Interviewer: The target is the MmcQ/YjbR family DNA-binding protein from Brevundimonas: MTRDEVRALLLSLPGVEDGVSYGEPSFKVAGKFFTWLRPKLDDSIVVHLDNLDERELLIEMDPATFHFTDHYRDHPIVLARIAAVDPVWLKAALERRWRKVAPKRLVKDYDAA

The starting antibody Fv, numbered sequentially along each chain, is: VH: QVQLQESGPGLVKPSETLSLTCTVSGFSISGAFIHWVRQAPGKGLEWLGVISGTGIAGYNTPFTSRLTISVDTSKNQFSLKLSSVTAADTAVYYCARLRDRSLDHWGQGTLVTVSS VL: EIVLTQSPDFQSVTPKEKVTITCRASQSVSNYLHWYQQKPDQSPKLLIKHISTLESGIPSRFSGSGSGTDFTLTINSLEAEDAATYYCQQQYRNPGTFGQGTKLEIK

Computed backbone of the complex, before any changes:
């Protein structure tokens, strides 16, 4: 994917707004932090996971796409290289995070459409 | 001694569900990854999916609608279920342990024949 | 998905010969390329991991080399017990994939 494609995917989720955090693109849902892009970390997107075992699985299966830095060691987060990430996987992963962060009314409206 | 042992029925009827178990010993399933690989008679190896010891699974794309991989930690057992089988699913089924991004130990395999 | 193409599909070989099997990837697999040996009626056995690292217990007559997209398994002095099918495998991108296999038979 390209950065523009990832940005478009993020903004396609209801209530997602772009911004900047520490000089890198960030995204919020209804004022709550959603995720951000890390050009400085091998042009990756931060992807929130359910647990650290999921991160280990992704990296063991697909190290071309998935990595992490020591900053994220104890957090259930993986970095996905934008150039390598599968769009279908990424959309599903971002939607799972969005459901956890977004107001429940937005989630209900999304599921009804 | 690391050991993996597949077991299950040798014959399954078309349209039914193929069910296999992989019983493991000699290593902790916590932090382990178990892969399922199959081999049709006279053919090459085909990767099916993987599961962690905590039940996080990933599947090869063609099988996502039919394949379920699970773990029972109390029995040191991993399970595979493949629904709606056809003759094309006739194969030897292996479980194998992933270590250092390679499959370092394999079970003996179990032949499953899909036939009327 | 990354396609691994092995060459040759089949080779009839004489003991003590040097044997070379190639594996070509449709795109780079970095160093996540592994080799397995499968003897008749047996499960696959890991020979070489990460291009060139011999698995414990594997005879030193086996070696691996290559980079990126082009890889080679070499048997420097073939023994009769090496009659088997050999597979390369990549675990760089999901799904992990295998080459189609190279069958070695003794003349």

Designer: All structures and binding effects here are computed, not measured.

Interviewer: With H: and L: marking the binder's heavy and light chains, and target residues unprefixed, what does L:p.Asn94Leu do?

Designer: Computed binding goes down. L:Asn94 rests against Asp62 and shares a backbone hydrogen bond with Met61. The candidate has no reliable pose, but leucine may suit that acidic neighbor less well.

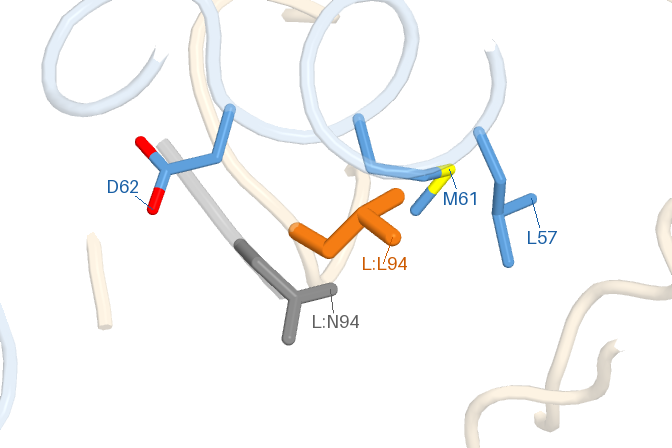
L:p.Asn94Leu overlaid on the baseline pose near Met61 and Asp62, with the old side chain gray, the new orange and target residues blue. The close-ups each come from a single predicted structure, whose polar contacts are dashed; some don't hold up in repeat predictions, and the text doesn't count them.

Interviewer: What about H:p.Arg101Lys + L:p.Tyr32Phe + L:p.Gly96Tyr?

Designer: Predicted affinity decreases sharply. In the baseline, H:Arg101 grazes the target, L:Tyr32 lies against Pro63 and L:Gly96 makes no lasting contact. The new contacts are uncertain, though tyrosine in place of glycine could cause crowding.

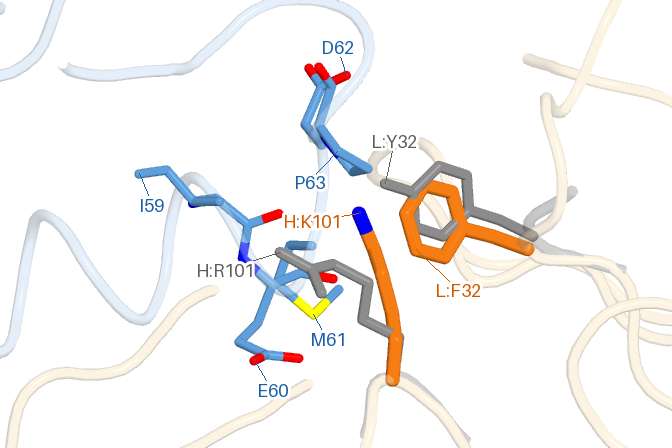
H:p.Arg101Lys + L:p.Tyr32Phe overlaid near Ile59, Glu60 and Pro63.

Interviewer: And H:p.Phe33Leu + H:p.Thr54Phe?

Designer: Computed binding goes down. The pair removes a ring covering Glu56, Leu57 and Glu60, and a threonine hydrogen-bonded to Asp53. Either loss could matter, and no dependable pose emerges.

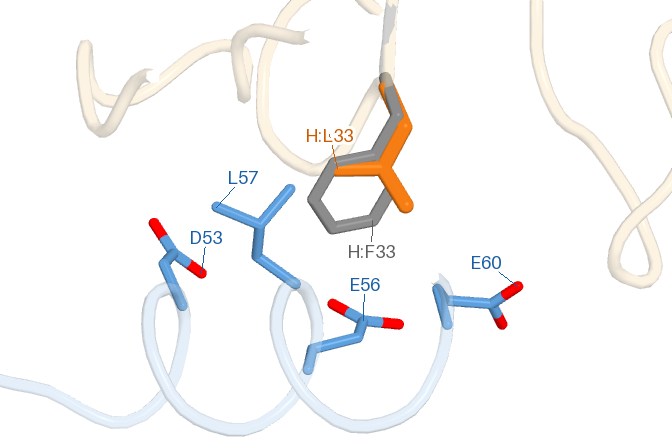
H:p.Phe33Leu overlaid near Glu56, Leu57 and Glu60.

Interviewer: How does H:p.Phe33Trp + H:p.Arg101Tyr fare?

Designer: There is a large decrease in predicted affinity. Tryptophan may be too bulky where H:Phe33 meets the target helix, but the placement is unclear, and a positive charge near Glu60 also disappears.

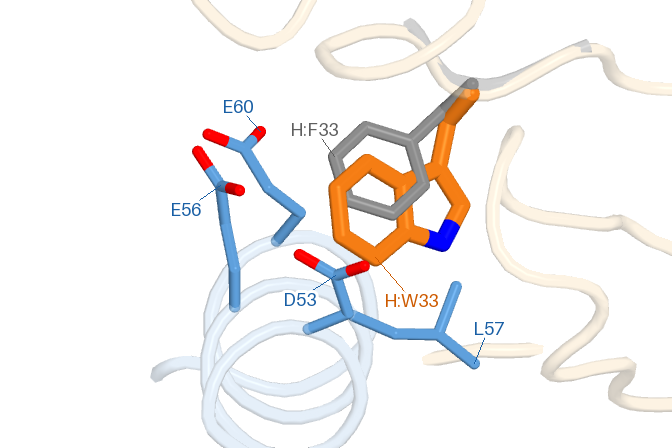
H:p.Phe33Trp overlaid near Glu56, Leu57 and Glu60.

Interviewer: What happens with L:p.Tyr92Arg?

Designer: Computed binding goes down steeply. L:Tyr92 lies against Pro63 and Ala64 and bonds to the latter's backbone. Arginine's contacts are unresolved, but this nonpolar patch probably prefers a ring to a charge.

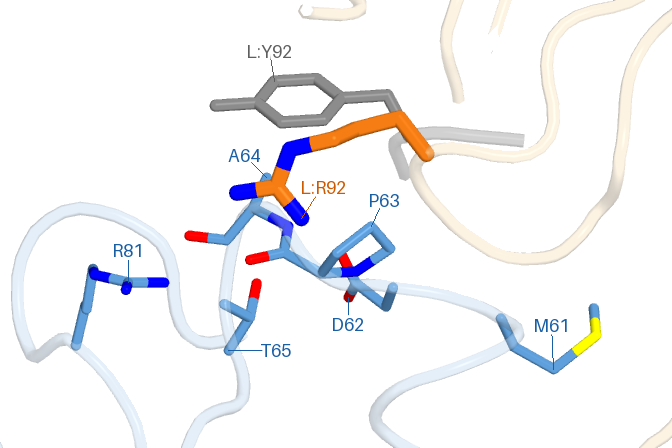
L:p.Tyr92Arg overlaid near Pro63 and Ala64.

Interviewer: And H:p.His35Met?

Designer: Predicted affinity increases, making this the baseline. Both residues touch Met61, where flexible, nonpolar methionine may fit more comfortably. H:Asp100 also gains a backbone hydrogen bond to Glu60.

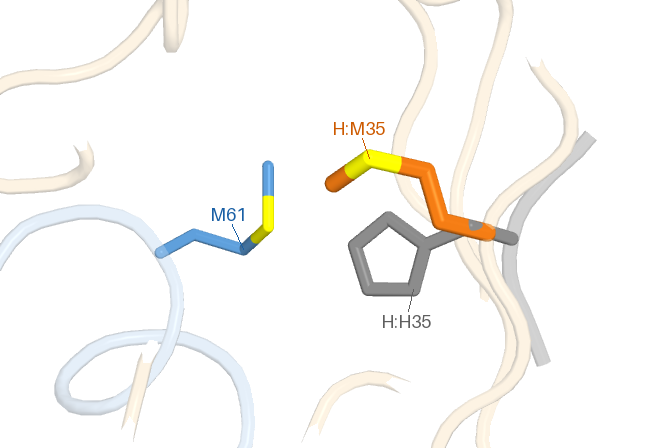
H:p.His35Met beside Met61.

Interviewer: What comes of H:p.Val50Leu + H:p.Ser52Leu + H:p.Leu98Val?

Designer: Computed binding holds about level, so the baseline stays. H:Leu50 adds contact with Glu60, and H:Leu52 reaches Asp53 and Glu56. However, H:Val98 only brushes Glu60 and H:Met35 leaves Met61, so gains and losses may cancel.

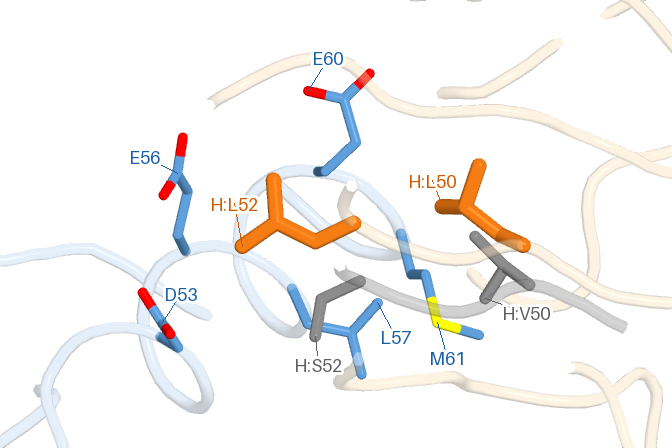
H:p.Val50Leu + H:p.Ser52Leu beside Asp53, Glu56, Leu57, Glu60 and Met61.

Interviewer: What about H:p.Thr54Tyr + H:p.Asp100Lys + L:p.Tyr32Leu?

Designer: Predicted affinity decreases greatly. The outgoing residues contact Asp53, Glu60 and Pro63, respectively. Without a trustworthy new pose, the cause stays open.

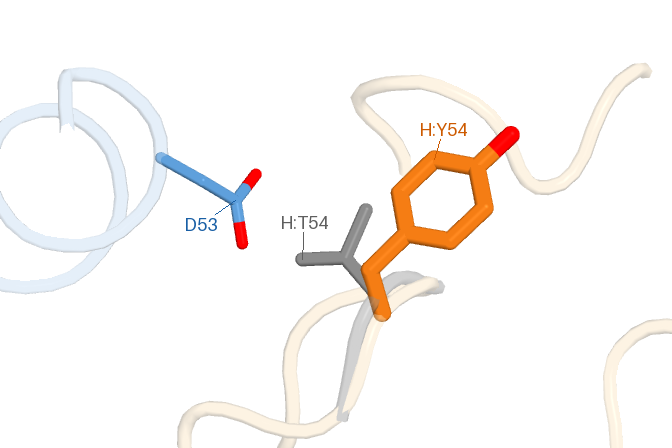
H:p.Thr54Tyr overlaid near Asp53.

Interviewer: And H:p.Met35Ile + L:p.Tyr92Phe?

Designer: Computed binding goes down a long way. Branched isoleucine may fit poorly against Met61, or the ring beside Pro63 and Ala64 may miss its hydroxyl. The structure is too uncertain to say.

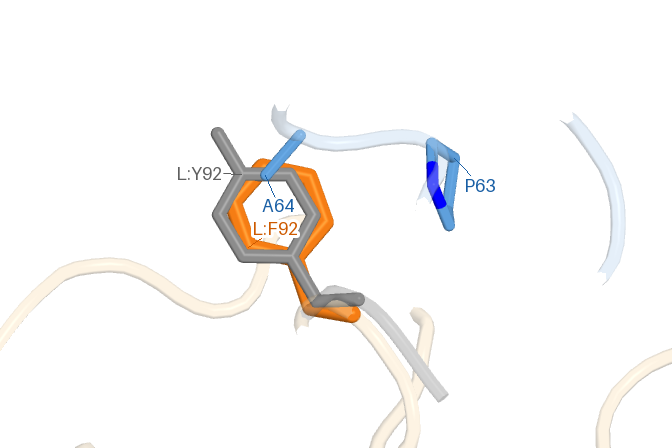
L:p.Tyr92Phe beside Pro63 and Ala64.

Interviewer: How does H:p.Met35His + H:p.Ile56Leu + H:p.Leu98Ser fare?

Designer: Predicted affinity increases greatly, and all three enter the baseline. H:His35 and H:Ser98 give up contact with Met61 and both hydrogen-bond to Glu60, while H:Leu56 touches Asp53 as well as Glu54. Serine may create a polar pocket for the carboxylate, making histidine useful where methionine was previously preferred, though no replacement is isolated.

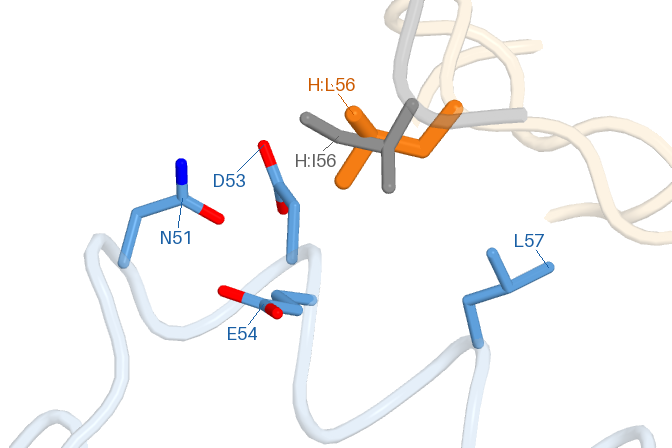
H:p.Ile56Leu beside Asp53 and Glu54.

Interviewer: What does H:p.Arg101Leu + L:p.Gln91Arg do?

Designer: Computed binding goes up, and this becomes the baseline. The salt bridge to Glu60 passes from H:Arg101 to L:Arg91, which bonds to Glu60's backbone where glutamine bonded to Met61's. H:Leu101 settles against Glu60 and Pro63. Either the new packing or the relocated charge could help.

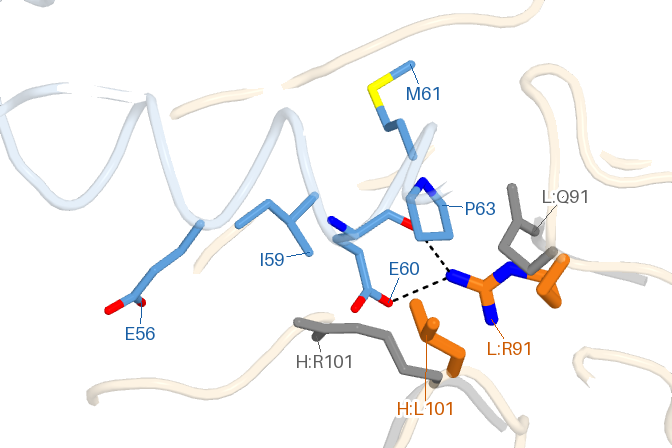
H:p.Arg101Leu + L:p.Gln91Arg beside Glu60, Met61 and Pro63.

Interviewer: And H:p.Gly58Phe + H:p.Ser98Gly + L:p.Tyr92Phe?

Designer: Predicted affinity decreases. H:Phe58 gains contact with Met61 and L:Phe92 keeps hold of Ala64, but H:Gly98 lacks serine's hydrogen bond to Glu60, a plausible cause.

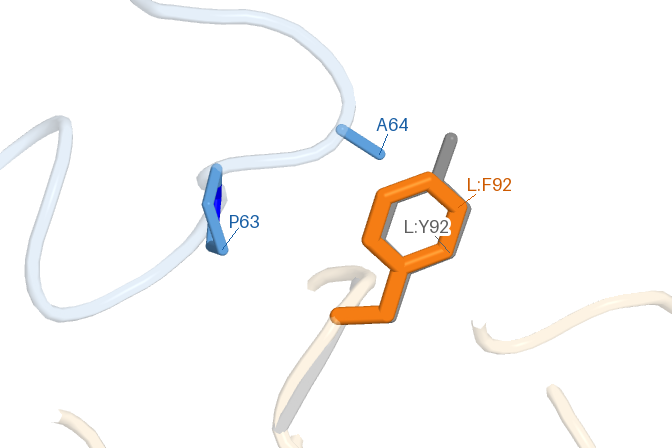
L:p.Tyr92Phe beside Pro63 and Ala64.

Interviewer: What about H:p.Phe33Lys + L:p.Tyr92Asp + L:p.Asn94Met?

Designer: Here computed binding goes down. H:Lys33 forms a salt bridge with Glu56 but loses Leu57, L:Asp92 keeps only its backbone bond with Ala64, and L:Met94 drops a backbone hydrogen bond to Asp62. The new charge pair apparently cannot compensate.

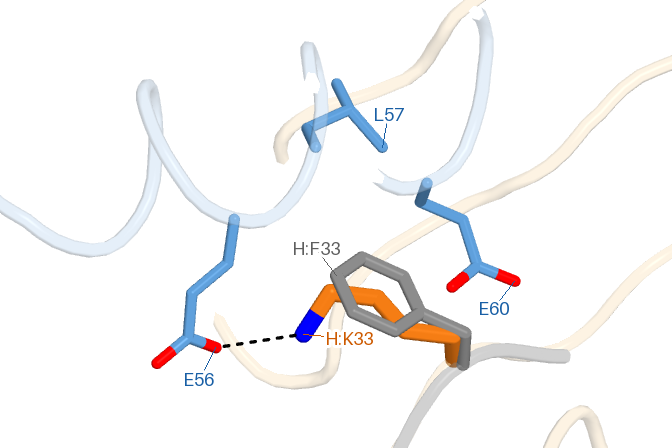
H:p.Phe33Lys beside Glu56, Leu57 and Glu60.

Interviewer: What happens with H:p.Leu56Val + L:p.Tyr92Trp?

Designer: Predicted affinity is essentially unchanged, and neither is kept. H:Val56 trades Glu54 for Leu57, while L:Trp92 retains Ala64 and adds Pro63. Both preserve the side chain's character, which may explain the tolerance.

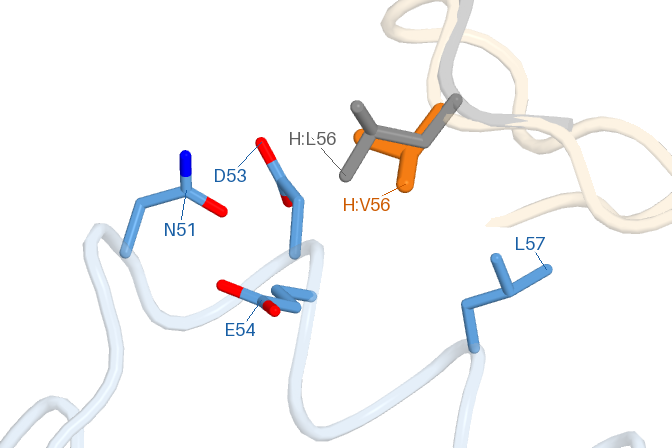
H:p.Leu56Val beside Asp53, Glu54 and Leu57.

Interviewer: And H:p.Phe33Ile + H:p.Thr54Ser + L:p.Arg91Gln?

Designer: This candidate's computed binding goes down. H:Ser54 maintains the bond to Asp53, but H:Ile33 misses Leu57, and L:Gln91 hydrogen-bonds to Glu60 without a salt bridge. Losing the ring may contribute.

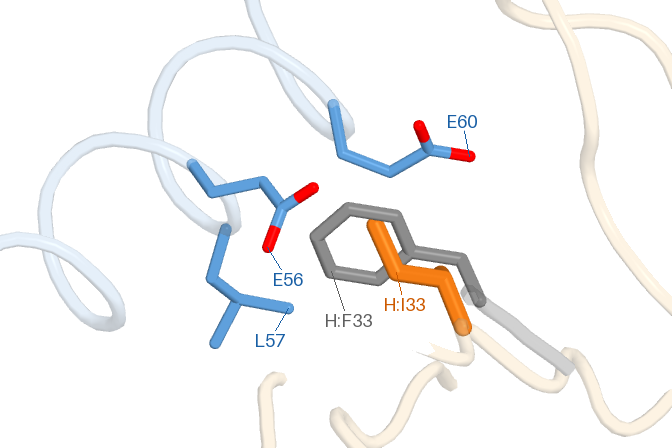
H:p.Phe33Ile beside Glu56, Leu57 and Glu60.

Interviewer: How does H:p.His35Lys + L:p.Arg93Lys + L:p.Asn94Lys fare?

Designer: Predicted affinity decreases sharply. L:Lys93 still touches Ala64, but H:Lys35 loses the hydrogen bond to Glu60, and L:Lys94 loses those to Met61 and Asp62. Positive charge seems a poor substitute for well-placed bonds, even on this acidic surface.

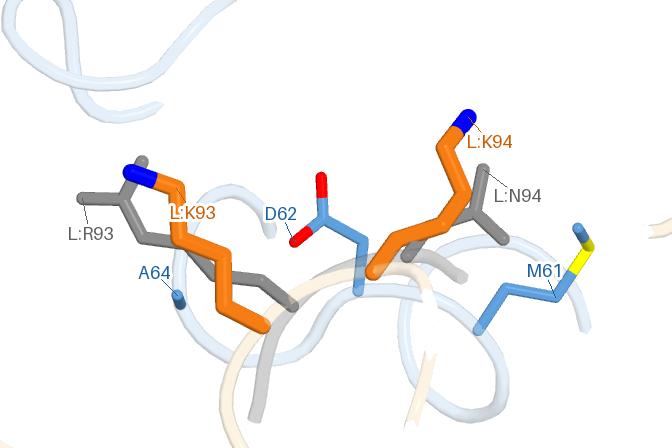
L:p.Asn94Lys + L:p.Arg93Lys beside Met61, Asp62 and Ala64.

Interviewer: What does L:p.Arg91Ser do?

Designer: Computed binding hardly moves, and the baseline stands. Serine loses the salt bridge and hydrogen bond with Glu60, while L:Tyr92 regains Pro63. The bridge thus appears dispensable, suggesting that H:Leu101 contributes to the earlier paired gain.

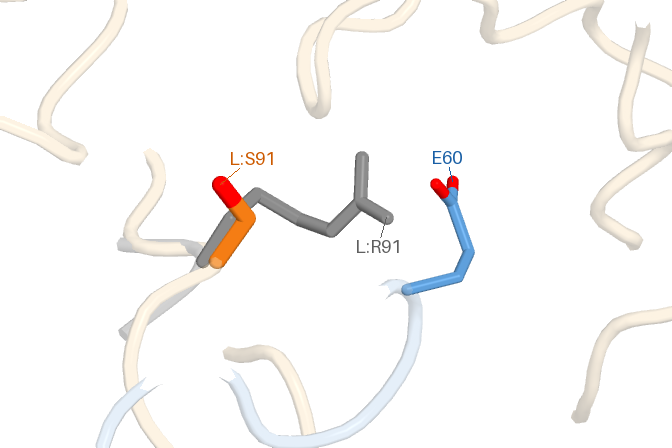
L:p.Arg91Ser beside Glu60.

Interviewer: Which candidate ranks highest overall?

Designer: The one carrying H:p.Ile56Leu + H:p.Leu98Ser + H:p.Arg101Leu + L:p.Gln91Arg, with a confidently modelled interface and predicted affinity far above the start: VH: QVQLQESGPGLVKPSETLSLTCTVSGFSISGAFIHWVRQAPGKGLEWLGVISGTGLAGYNTPFTSRLTISVDTSKNQFSLKLSSVTAADTAVYYCARSRDLSLDHWGQGTLVTVSS VL: EIVLTQSPDFQSVTPKEKVTITCRASQSVSNYLHWYQQKPDQSPKLLIKHISTLESGIPSRFSGSGSGTDFTLTINSLEAEDAATYYCQQRYRNPGTFGQGTKLEIK

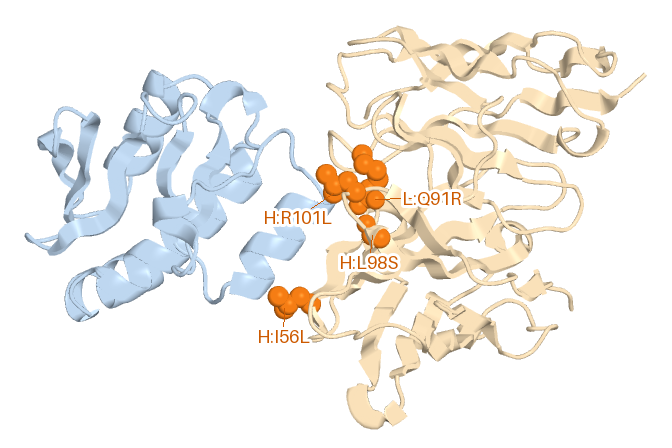
The whole final complex, with the target pale blue, the binder pale orange and side chains that differ from the start as orange spheres.

Interviewer: What does this target want from a binder?

Designer: The predictions favor surrounding Glu60 with hydrogen-bond partners, H:His35 and H:Ser98, flanked by nonpolar packing from H:Phe33 and H:Leu101. Near Asp53 they favor a small hydroxyl residue like H:Thr54 and an aliphatic one like H:Leu56. Along Met61 to Ala64, they favor the rings of L:Tyr32 and L:Tyr92 and the backbone bonding of L:Asn94, whereas L:Arg91 can give way to serine.

They disfavor arginine for L:Tyr92 and leucine for L:Asn94. Less certainly, since the evidence comes from combined replacements, they argue against replacing H:Phe33, swapping H:Thr54 for a large ring, or adding lysines merely because the target is acidic.